Target, the DUF309 domain-containing protein from Campylobacterales: MNLQETLNIFIKDLEERRFYDAHEDMEAYWHTIRKTDHPLKNLCKGFINGATAFELIRLERYDAAGRVWKTYEKYLLLLDEDIEAYPLFMKAYNILYSLYQKHQDILK

Starting antibody Fv, with heavy and light chains each numbered sequentially: VH: EVQLLESGGGLVQPGGSLRLTCATSGFMNVLKEVSWVRQAPGKGLEWVSSYDIKSDKPYYADSVKGRFTISRDNSKSTLSLHMNSLRAEDSALYFCAKLSISKKSDNSSDSWGQGTLVTVSS VL: DIQMTQSPSTLSASVGDRVTITCRASQSISNYLAWYQQKPGKAPKLLIYTASNLASGVPSRFSGSGSGTEFTLTISSLQPDDFATYYCQHYDNFRLTFGQGTKVEIK

Predicted structure:
């Protein structure tokens, strides 16, 4: 599955609040690039952590959720307009930002 | 679609100080930069300062260097412009904006706040 | 210091006119130039980036050209919505310089 197909599925998972599936779907793509110098490997890792934070909130593991969310926030620096599939990454970002606003006291 | 909102404008005497704040609708790491641009009544646009979020580095126009400083509050997604030793010529409407200011990452869109008015008068 | 000089300072035109505004840099700036539109009481709005690229949502009657020291903004057929003040802006790695502006008025 290519990056665009992966991001479309990831976005759908986030919209449906299937955070474990979102983690798994992006992680499957990330494993194909994680041992390479692929320019997007750390950004993809960031989005895995972003989805994981909300699964950890569902499991009431709030300290762990906060830690993985900080990793997501760090890797957002890689979200540049000239990257492959930028509009889809931005759509995923906007969904995660909306979820973050509802959980700010946990994810600060 | 980033939203920006300035606050902290007001009336101040010459030599005084004022703190403007730019609140952003998203994480600052996604913005890449925030700029302050001012406009005196009936006059043109004047760049005041910019902040490179990736390098954590401020830039200032010569007219304000040494008097104005930028600070970042990561916990509130805000950037502040601390203005000291204010002069009459600093009176203006102050905008915070996301602009195209890096040669590496040009942006096909911009975002501006509504502006906050600063009046320096005795 | 790079200075940006616009001409004319004020321009009177009618709906349907072709309008050209020029911006000169005091030294070569390659194509690192943007154009903005501002209406009274409002924040500026990006029209052109990188000298010649149309910003998102900008009508195709706007165009930009030039490189080095001389740049133009052209409105091919002026519309009522285009009466505004226009600014050129040079940028160089987080440092900016605006031109003084050109006001386009109804004739």
């Amino acid at each position: 599955m290519n990056l665009q197909e992966t991001l479309n599925i990831f976005i759908k998972d986030l919209e449906e609040r299937r955070f474990y599936d979102a983690h798994e779907d992006m992680e499957a793509y990330w494993h194909t690039i994680r041992k390479t110098d692929h320019p997007l490997k750390n950004l993809c890792k960031g989005f895995i952590n972003g989805a994981t934070a909300f699964e950890l909130i569902r499991l009431e593991r709030y300290d762990a959720a906060g830690r993985v969310w900080k990793t997501y926030e760090k890797y957002l620096l890689l979200l540049d307009e000239d990257i492959e599939a930028y509009p889809l990454f931005m759509k995923a970002y906007n969904i995660l930002y909306s979820l973050y606003q509802k959980h700010q006291d946990i994810l600060k | 679609e980033v939203q920006l909102l300035e606050s902290g404008g007001g009336l101040v005497q010459p030599g005084g100080s004022l703190r403007l704040t730019c609140a952003t609708s998203g994480f600052m790491n996604v913005l890449k930069e925030v700029s302050w641009v001012r406009q005196a009544p009936g006059k043109g646009l004047e760049w005041v300062s910019s902040y490179d979020i990736k390098s954590d580095k401020p830039y200032y126009a010569d007219s304000v260097k040494g008097r104005f400083t930028i600070s970042r509050d990561n916990s509130k997604s805000t950037l502040s412009l601390h203005m000291n030793s204010l002069r009459a010529e600093d009176s203006a409407l102050y905008f915070c904006a996301k602009l195209s200011i890096s040669k590496k990452s040009d942006n096909s869109s911009d975002s501006w706040g509504q502006g906050t008015l600063v009046t320096v008068s005795s | 210091d790079i200075q940006m000089t616009q001409s004319p300072s004020t321009l009177s035109a009618s709906v349907g006119d072709r309008v050209t505004i020029t911006c000169r840099a005091s030294q070569s700036i390659s194509n690192y130039l943007a154009w903005y539109q501002q209406k009274p009481g409002k924040a500026p709005k990006l029209l052109i980036y990188t000298a010649s690229n149309l910003a998102s949502g900008v009508p195709s009657r706007f165009s930009g050209s030039g490189s080095g020291t001389e740049f133009t903004l052209t409105i091919s057929s002026l519309q009522p919505d285009d009466f505004a003040t226009y600014y050129c802006q040079h940028y160089d790695n987080f440092r900016l310089t605006f031109g003084q502006g050109t006001k386009v008025e109804i004739k």

All structures and binding effects described here were inferred by computation, not observed experimentally.

## Design 1: heavy Asn29→Phe

With Asn29→Phe in CDR-H1, the design ranked far lower than the starting antibody. Heavy Asn29 had hydrogen-bonded to the backbone of target Glu73 and rested against target Leu76 and Leu77. The variant could not be placed reliably, perhaps because a bulky ring cannot stand in for that polar amide.

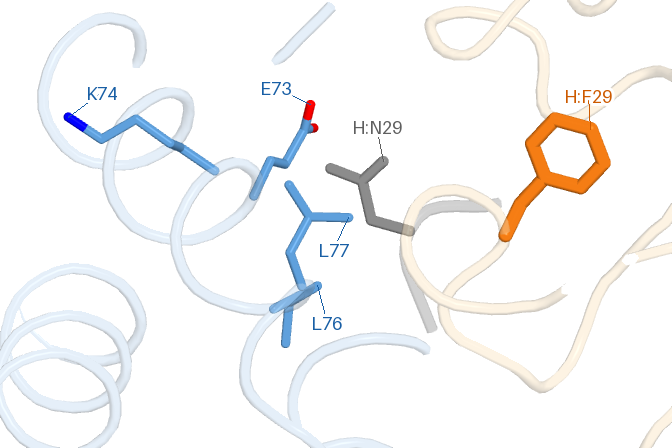
Heavy Asn29→Phe overlaid on the earlier pose, with the old side chain gray, the new one orange, and target Glu73, Lys74, Leu76 and Leu77 blue. In every panel, a dashed line is a polar contact in that particular model; some don't hold up in repeat predictions, and the text doesn't count them.

## Design 2: heavy Asp106→Pro

Asp106→Pro in CDR-H3 came out ahead in the prediction and became the running best. Both residues only grazed target Glu81, while heavy Asn107 lost its contacts with that glutamate and heavy Ser25 lost a backbone hydrogen bond to target Tyr97. The contacts did not explain the gain; proline may have stiffened the loop or relieved repulsion between nearby acids.

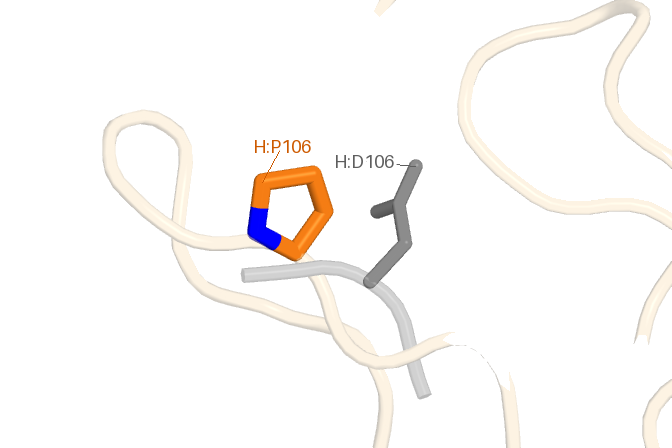
Heavy Asp106→Pro, with no target residue close enough to draw.

## Design 3: heavy Ser108→Thr

Ser108→Thr in CDR-H3 was predicted to weaken binding. In the running best, heavy Ser108 hydrogen-bonded to target Glu81 through both backbone and side chain. Threonine hardly reached it, possibly hindered by its extra methyl group, and a new salt bridge from heavy Lys98 to the same glutamate did not compensate.

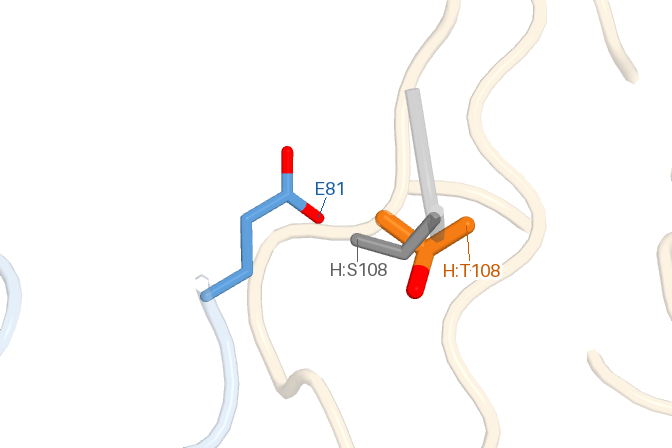
Heavy Ser108→Thr beside target Glu81.

## Design 4: heavy Asn29→Pro

Asn29→Pro came out far behind in the prediction. No dependable binding mode replaced the asparagine's contacts with target Glu73, Leu76 and Leu77. Proline cannot donate a hydrogen bond and may also have distorted CDR-H1.

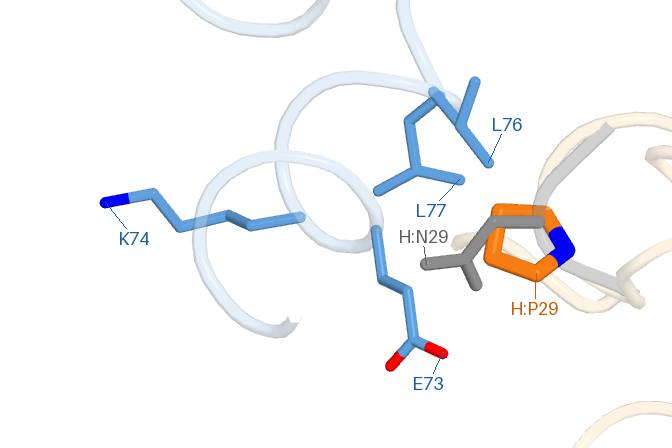
Heavy Asn29→Pro with target Glu73, Lys74, Leu76 and Leu77.

## Design 5: heavy Asn29→Leu

The Asn29→Leu design was expected to be a much weaker binder than the running best, and its position on the target was uncertain. Leucine is close to asparagine in size but cannot hydrogen-bond through its side chain to the target Glu73 backbone. Hydrophobic contact with target Leu76 and Leu77 therefore seemed insufficient.

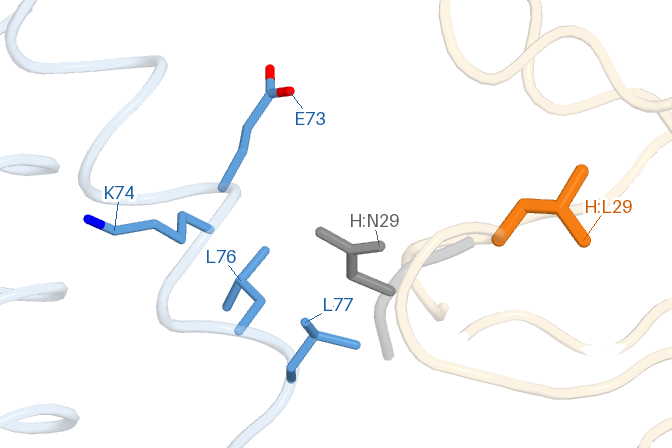
Heavy Asn29→Leu overlaid on the earlier pose, with target Glu73, Lys74, Leu76 and Leu77.

## Design 6: heavy Gly26→Tyr

Gly26→Tyr in CDR-H1 ranked lower. Glycine had only brushed target Tyr93 and Tyr97, whereas tyrosine lay against target Met90 and Tyr93 and hydrogen-bonded to target Asn94. However, heavy Lys54 lost its packing against target Leu77, so accommodating the ring may have disturbed the wider fit.

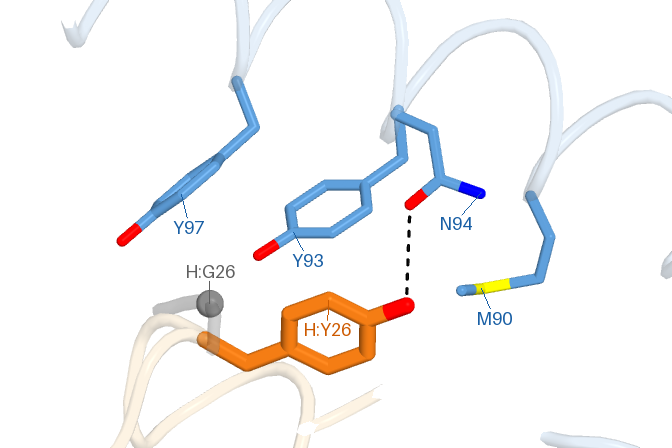
Heavy Gly26→Tyr with target Met90, Tyr93, Asn94 and Tyr97.

## Design 7: heavy Asn29→Gln

Asn29→Gln was predicted to strengthen binding and was carried forward alongside heavy Pro106. Glutamine kept the hydrogen bond to the target Glu73 backbone and the packing against target Leu76 and Leu77. Heavy Phe27 lost contact with target Glu73, while heavy Lys76, in the framework, gained packing and a salt bridge there, plus a hydrogen bond to the target Lys108 backbone. The longer side chain may have preserved the amide's role while letting the framework engage.

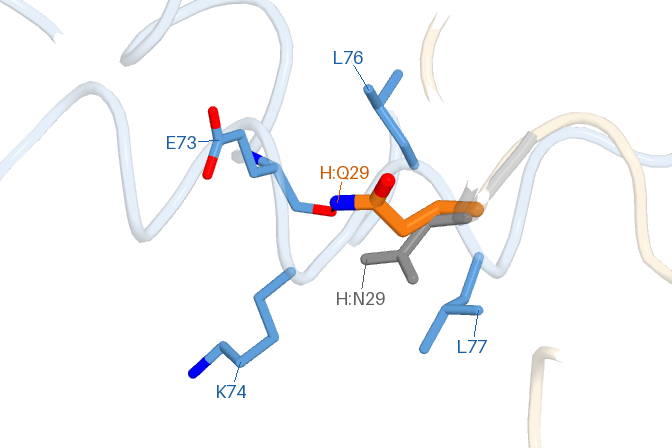
Heavy Asn29→Gln with target Glu73, Lys74, Leu76 and Leu77.

## Design 8: heavy Asn107→Gly

In CDR-H3, Asn107→Gly came out behind the new running best. Neither residue contacted the target consistently, but three interactions disappeared elsewhere: heavy Val30 with target Leu79, heavy Lys32 with the target Leu77 backbone, and heavy Lys98 with target Glu81. A more flexible loop may have loosened the interface indirectly.

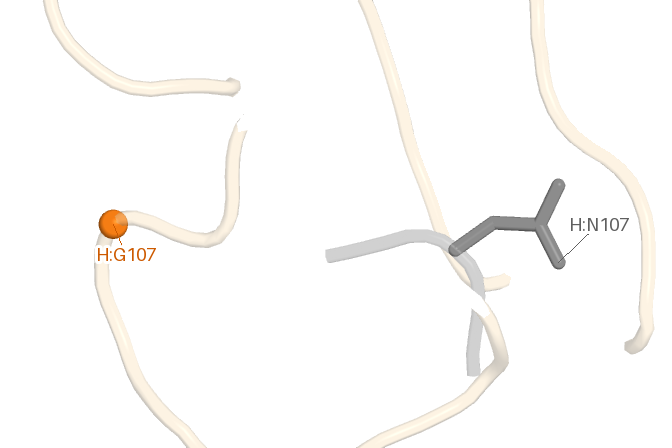
Heavy Asn107→Gly, with the earlier binder overlaid on the new pose and no target residue near enough to draw.

## Design 9: heavy Ile101→Thr

Ile101→Thr in CDR-H3 left predicted binding about unchanged and was not retained. Neither side chain engaged the target steadily. Heavy Gln29 and Lys32 lost hydrogen bonds to the backbones of target Glu73 and Leu77, respectively, and heavy Lys98 lost its salt bridge to target Glu81. Individual polar contacts thus appeared to be an imperfect guide to the outcome.

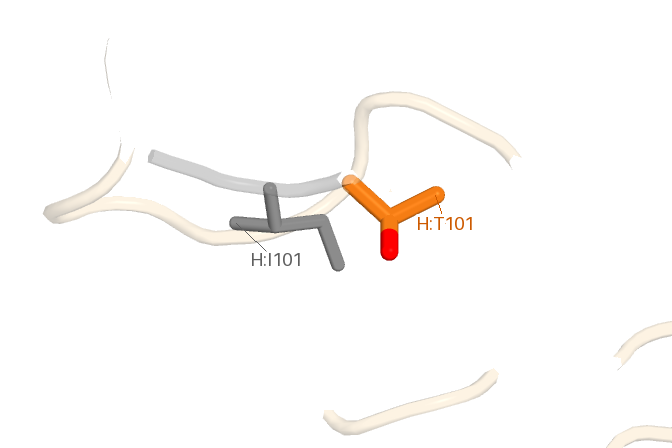
Heavy Ile101→Thr, with no target residue within drawing range.

## Design 10: heavy Met28→Ile

The design carrying Met28→Ile ranked higher and became the running best. Neither residue made lasting contact with the target, so the contacts offered no explanation. A β-branched side chain may have steadied CDR-H1 between heavy Phe27 and Gln29.

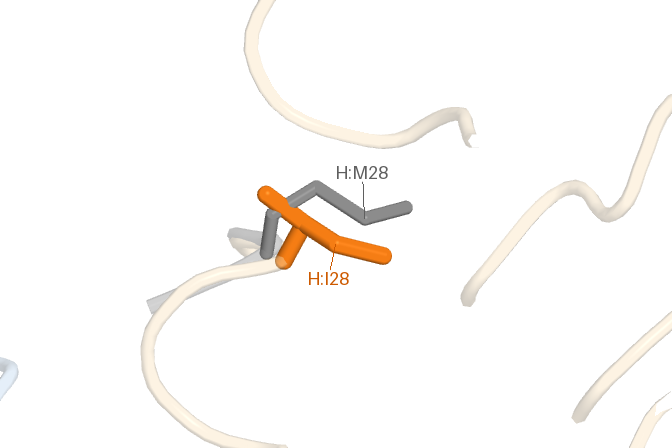
Heavy Met28→Ile, with no target residue near enough to show.

## Design 11: heavy Val30→Met

Val30→Met in CDR-H1 was expected to give a weaker binder. Valine had nestled against target Leu76, Leu79 and Tyr93; methionine kept the latter two but exchanged Leu76 for target Met90. Heavy Lys76 gained a hydrogen bond to the target Leu107 backbone, and heavy Lys32 lost one to the target Leu77 backbone. The longer side chain probably fitted this hydrophobic patch less snugly.

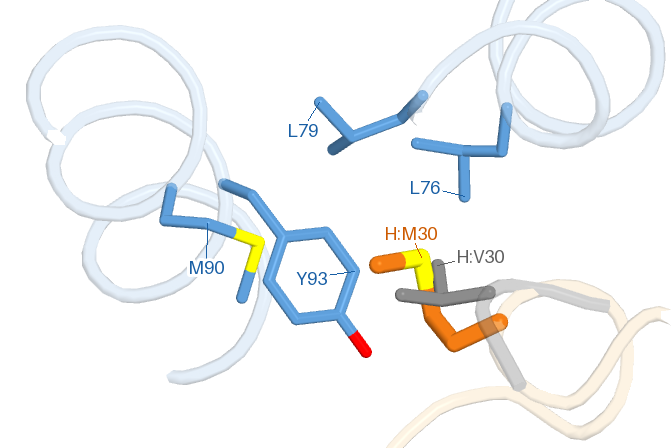
Heavy Val30→Met with target Leu76, Leu79, Met90 and Tyr93.

## Design 12: heavy Phe27→Gly

Phe27→Gly in CDR-H1 was predicted to weaken binding greatly. The phenylalanine had sat among target Trp69, Leu76, Tyr93, Tyr97 and Tyr100, with its backbone hydrogen-bonded to Tyr93. Without the ring, no reliable complex emerged, consistent with its anchoring the loop in this largely aromatic site.

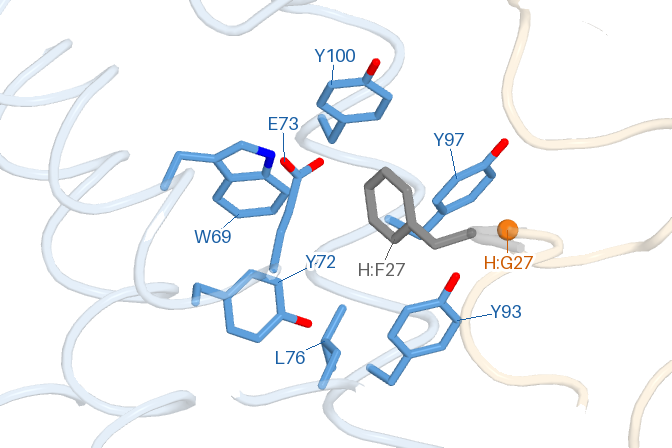
Heavy Phe27→Gly with target Trp69, Tyr72, Glu73, Leu76, Tyr93, Tyr97 and Tyr100.

## Design 13: heavy Val30→Phe

With Val30→Phe, the design ranked far lower and had no well-defined placement. Together with the methionine result, this suggested that the space beside target Leu76, Leu79 and Tyr93 suited a compact side chain, with a rigid ring harder to accommodate than a flexible chain.

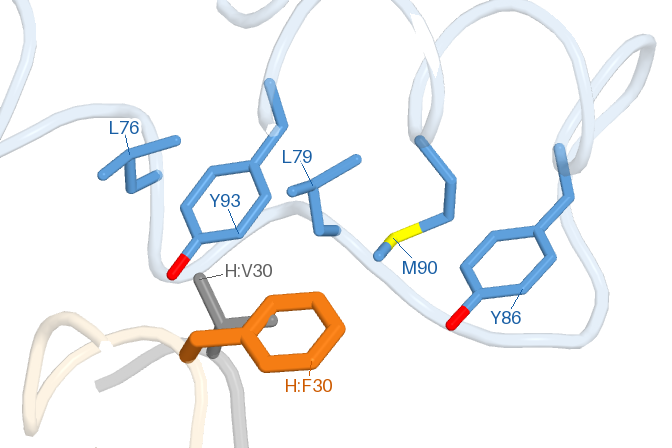
Heavy Val30→Phe with target Leu76, Leu79, Tyr86, Met90 and Tyr93.

## Design 14: heavy Gln29→His

Gln29→His came out far behind in the prediction. Histidine only skimmed target Leu77, giving up the packing against target Leu76 and the hydrogen bond to the target Glu73 backbone. A new salt bridge between heavy Lys103 and target Asp82 did not offset this. Polarity alone seemed insufficient, as the ring probably lacked the geometry of an amide.

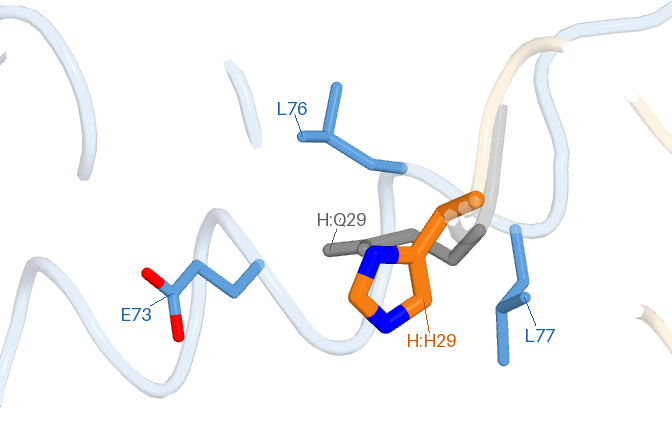
Heavy Gln29→His with target Glu73, Leu76 and Leu77.

## Design 15: heavy Val34→Ile

Val34→Ile in CDR-H1 was expected to give a stronger binder and was kept in the running best. Neither residue touched the target steadily. Heavy Lys54 gained a hydrogen bond to the target Leu79 backbone, while heavy Lys32 lost its bonds to the target Leu77 and Leu79 backbones and heavy Ser77 lost one to target Tyr97. This exchange did not clearly explain the gain, which may have reflected better packing within the antibody.

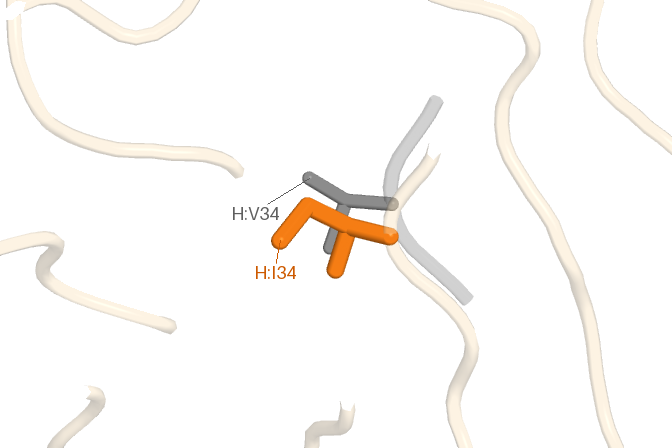
Heavy Val34→Ile, with no target residue close enough to draw.

## Design 16: heavy Gly26→Asp

Gly26→Asp ranked far lower. Aspartate packed against and hydrogen-bonded to target Tyr93, which glycine had scarcely reached. Heavy Lys32 regained its bond to the target Leu79 backbone, and heavy Lys76 gained packing against target Tyr100 and Lys108. However, heavy Val30 and Lys54 lost their contacts with target Leu79, and heavy Lys98 lost its salt bridge to target Glu81. As with tyrosine, adding a side chain here may have shifted the loop at the expense of other interactions.

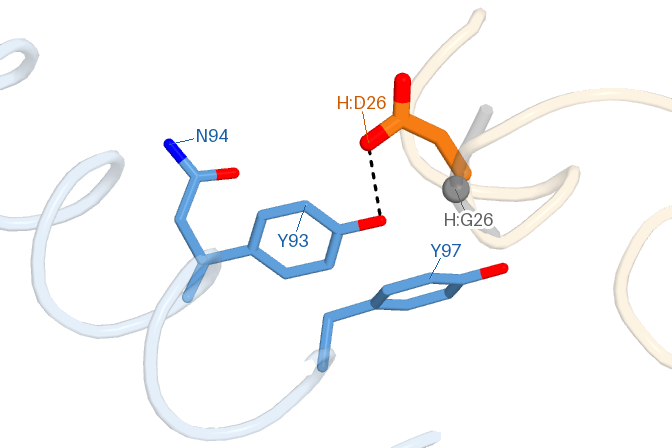
Heavy Gly26→Asp with target Tyr93, Asn94 and Tyr97.

## Design 17: heavy Ser109→Phe

Ser109→Phe in CDR-H3 was predicted to weaken binding sharply. Serine had made no persistent target contact, and the variant could not be positioned with confidence, leaving the cause unclear. The large ring may have disrupted the loop's conformation.

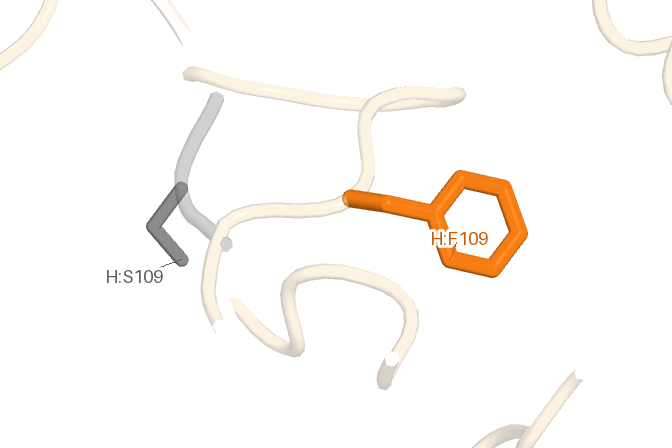
Heavy Ser109→Phe overlaid on the earlier pose, with no target residue near enough to show.

## Final design and target preferences

Design 15, carrying heavy Met28→Ile + Asn29→Gln + Val34→Ile + Asp106→Pro, was the overall best. It ranked far higher than the starting antibody and had a confidently predicted interface.

Final sequence: VH: EVQLLESGGGLVQPGGSLRLTCATSGFIQVLKEISWVRQAPGKGLEWVSSYDIKSDKPYYADSVKGRFTISRDNSKSTLSLHMNSLRAEDSALYFCAKLSISKKSPNSSDSWGQGTLVTVSS VL: DIQMTQSPSTLSASVGDRVTITCRASQSISNYLAWYQQKPGKAPKLLIYTASNLASGVPSRFSGSGSGTEFTLTISSLQPDDFATYYCQHYDNFRLTFGQGTKVEIK

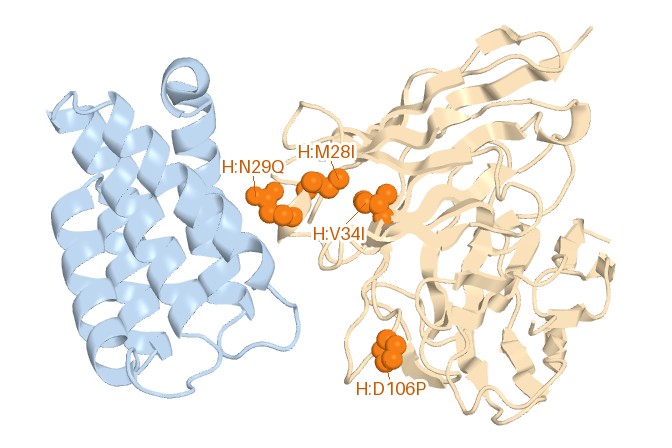
The final complex, with the target pale blue, the binder pale orange and the substituted side chains as orange spheres.

The predictions favored an interface built on the heavy chain and centered on CDR-H1. They favored an aromatic ring at heavy position 27, among target Trp69, Leu76, Tyr93, Tyr97 and Tyr100, and compact valine at heavy position 30, against target Leu76, Leu79 and Tyr93. At heavy position 29 they favored an amide, preferably glutamine, that reached the target Glu73 backbone while lying against target Leu76 and Leu77.

Around this core, heavy Lys32, Lys76 and Lys98 paired with target Asp80, Glu73 and Glu81, respectively. Heavy Ser100 and Ser102 hydrogen-bonded to target Glu81 and Asp82, and heavy Lys54 engaged target Leu77 and Leu79. These residues appeared to complement an acidic rim, although none was tested by substitution.

Away from close contact, the predictions favored heavy Ile28, Ile34 and Pro106, with Asn107, Ser108 and Ser109 retained. In the heavy chain, they disfavored tyrosine or aspartate in place of Gly26, loss of the Phe27 ring, every non-amide residue tried at position 29, and added bulk at position 30, even where a substitution brought new contacts.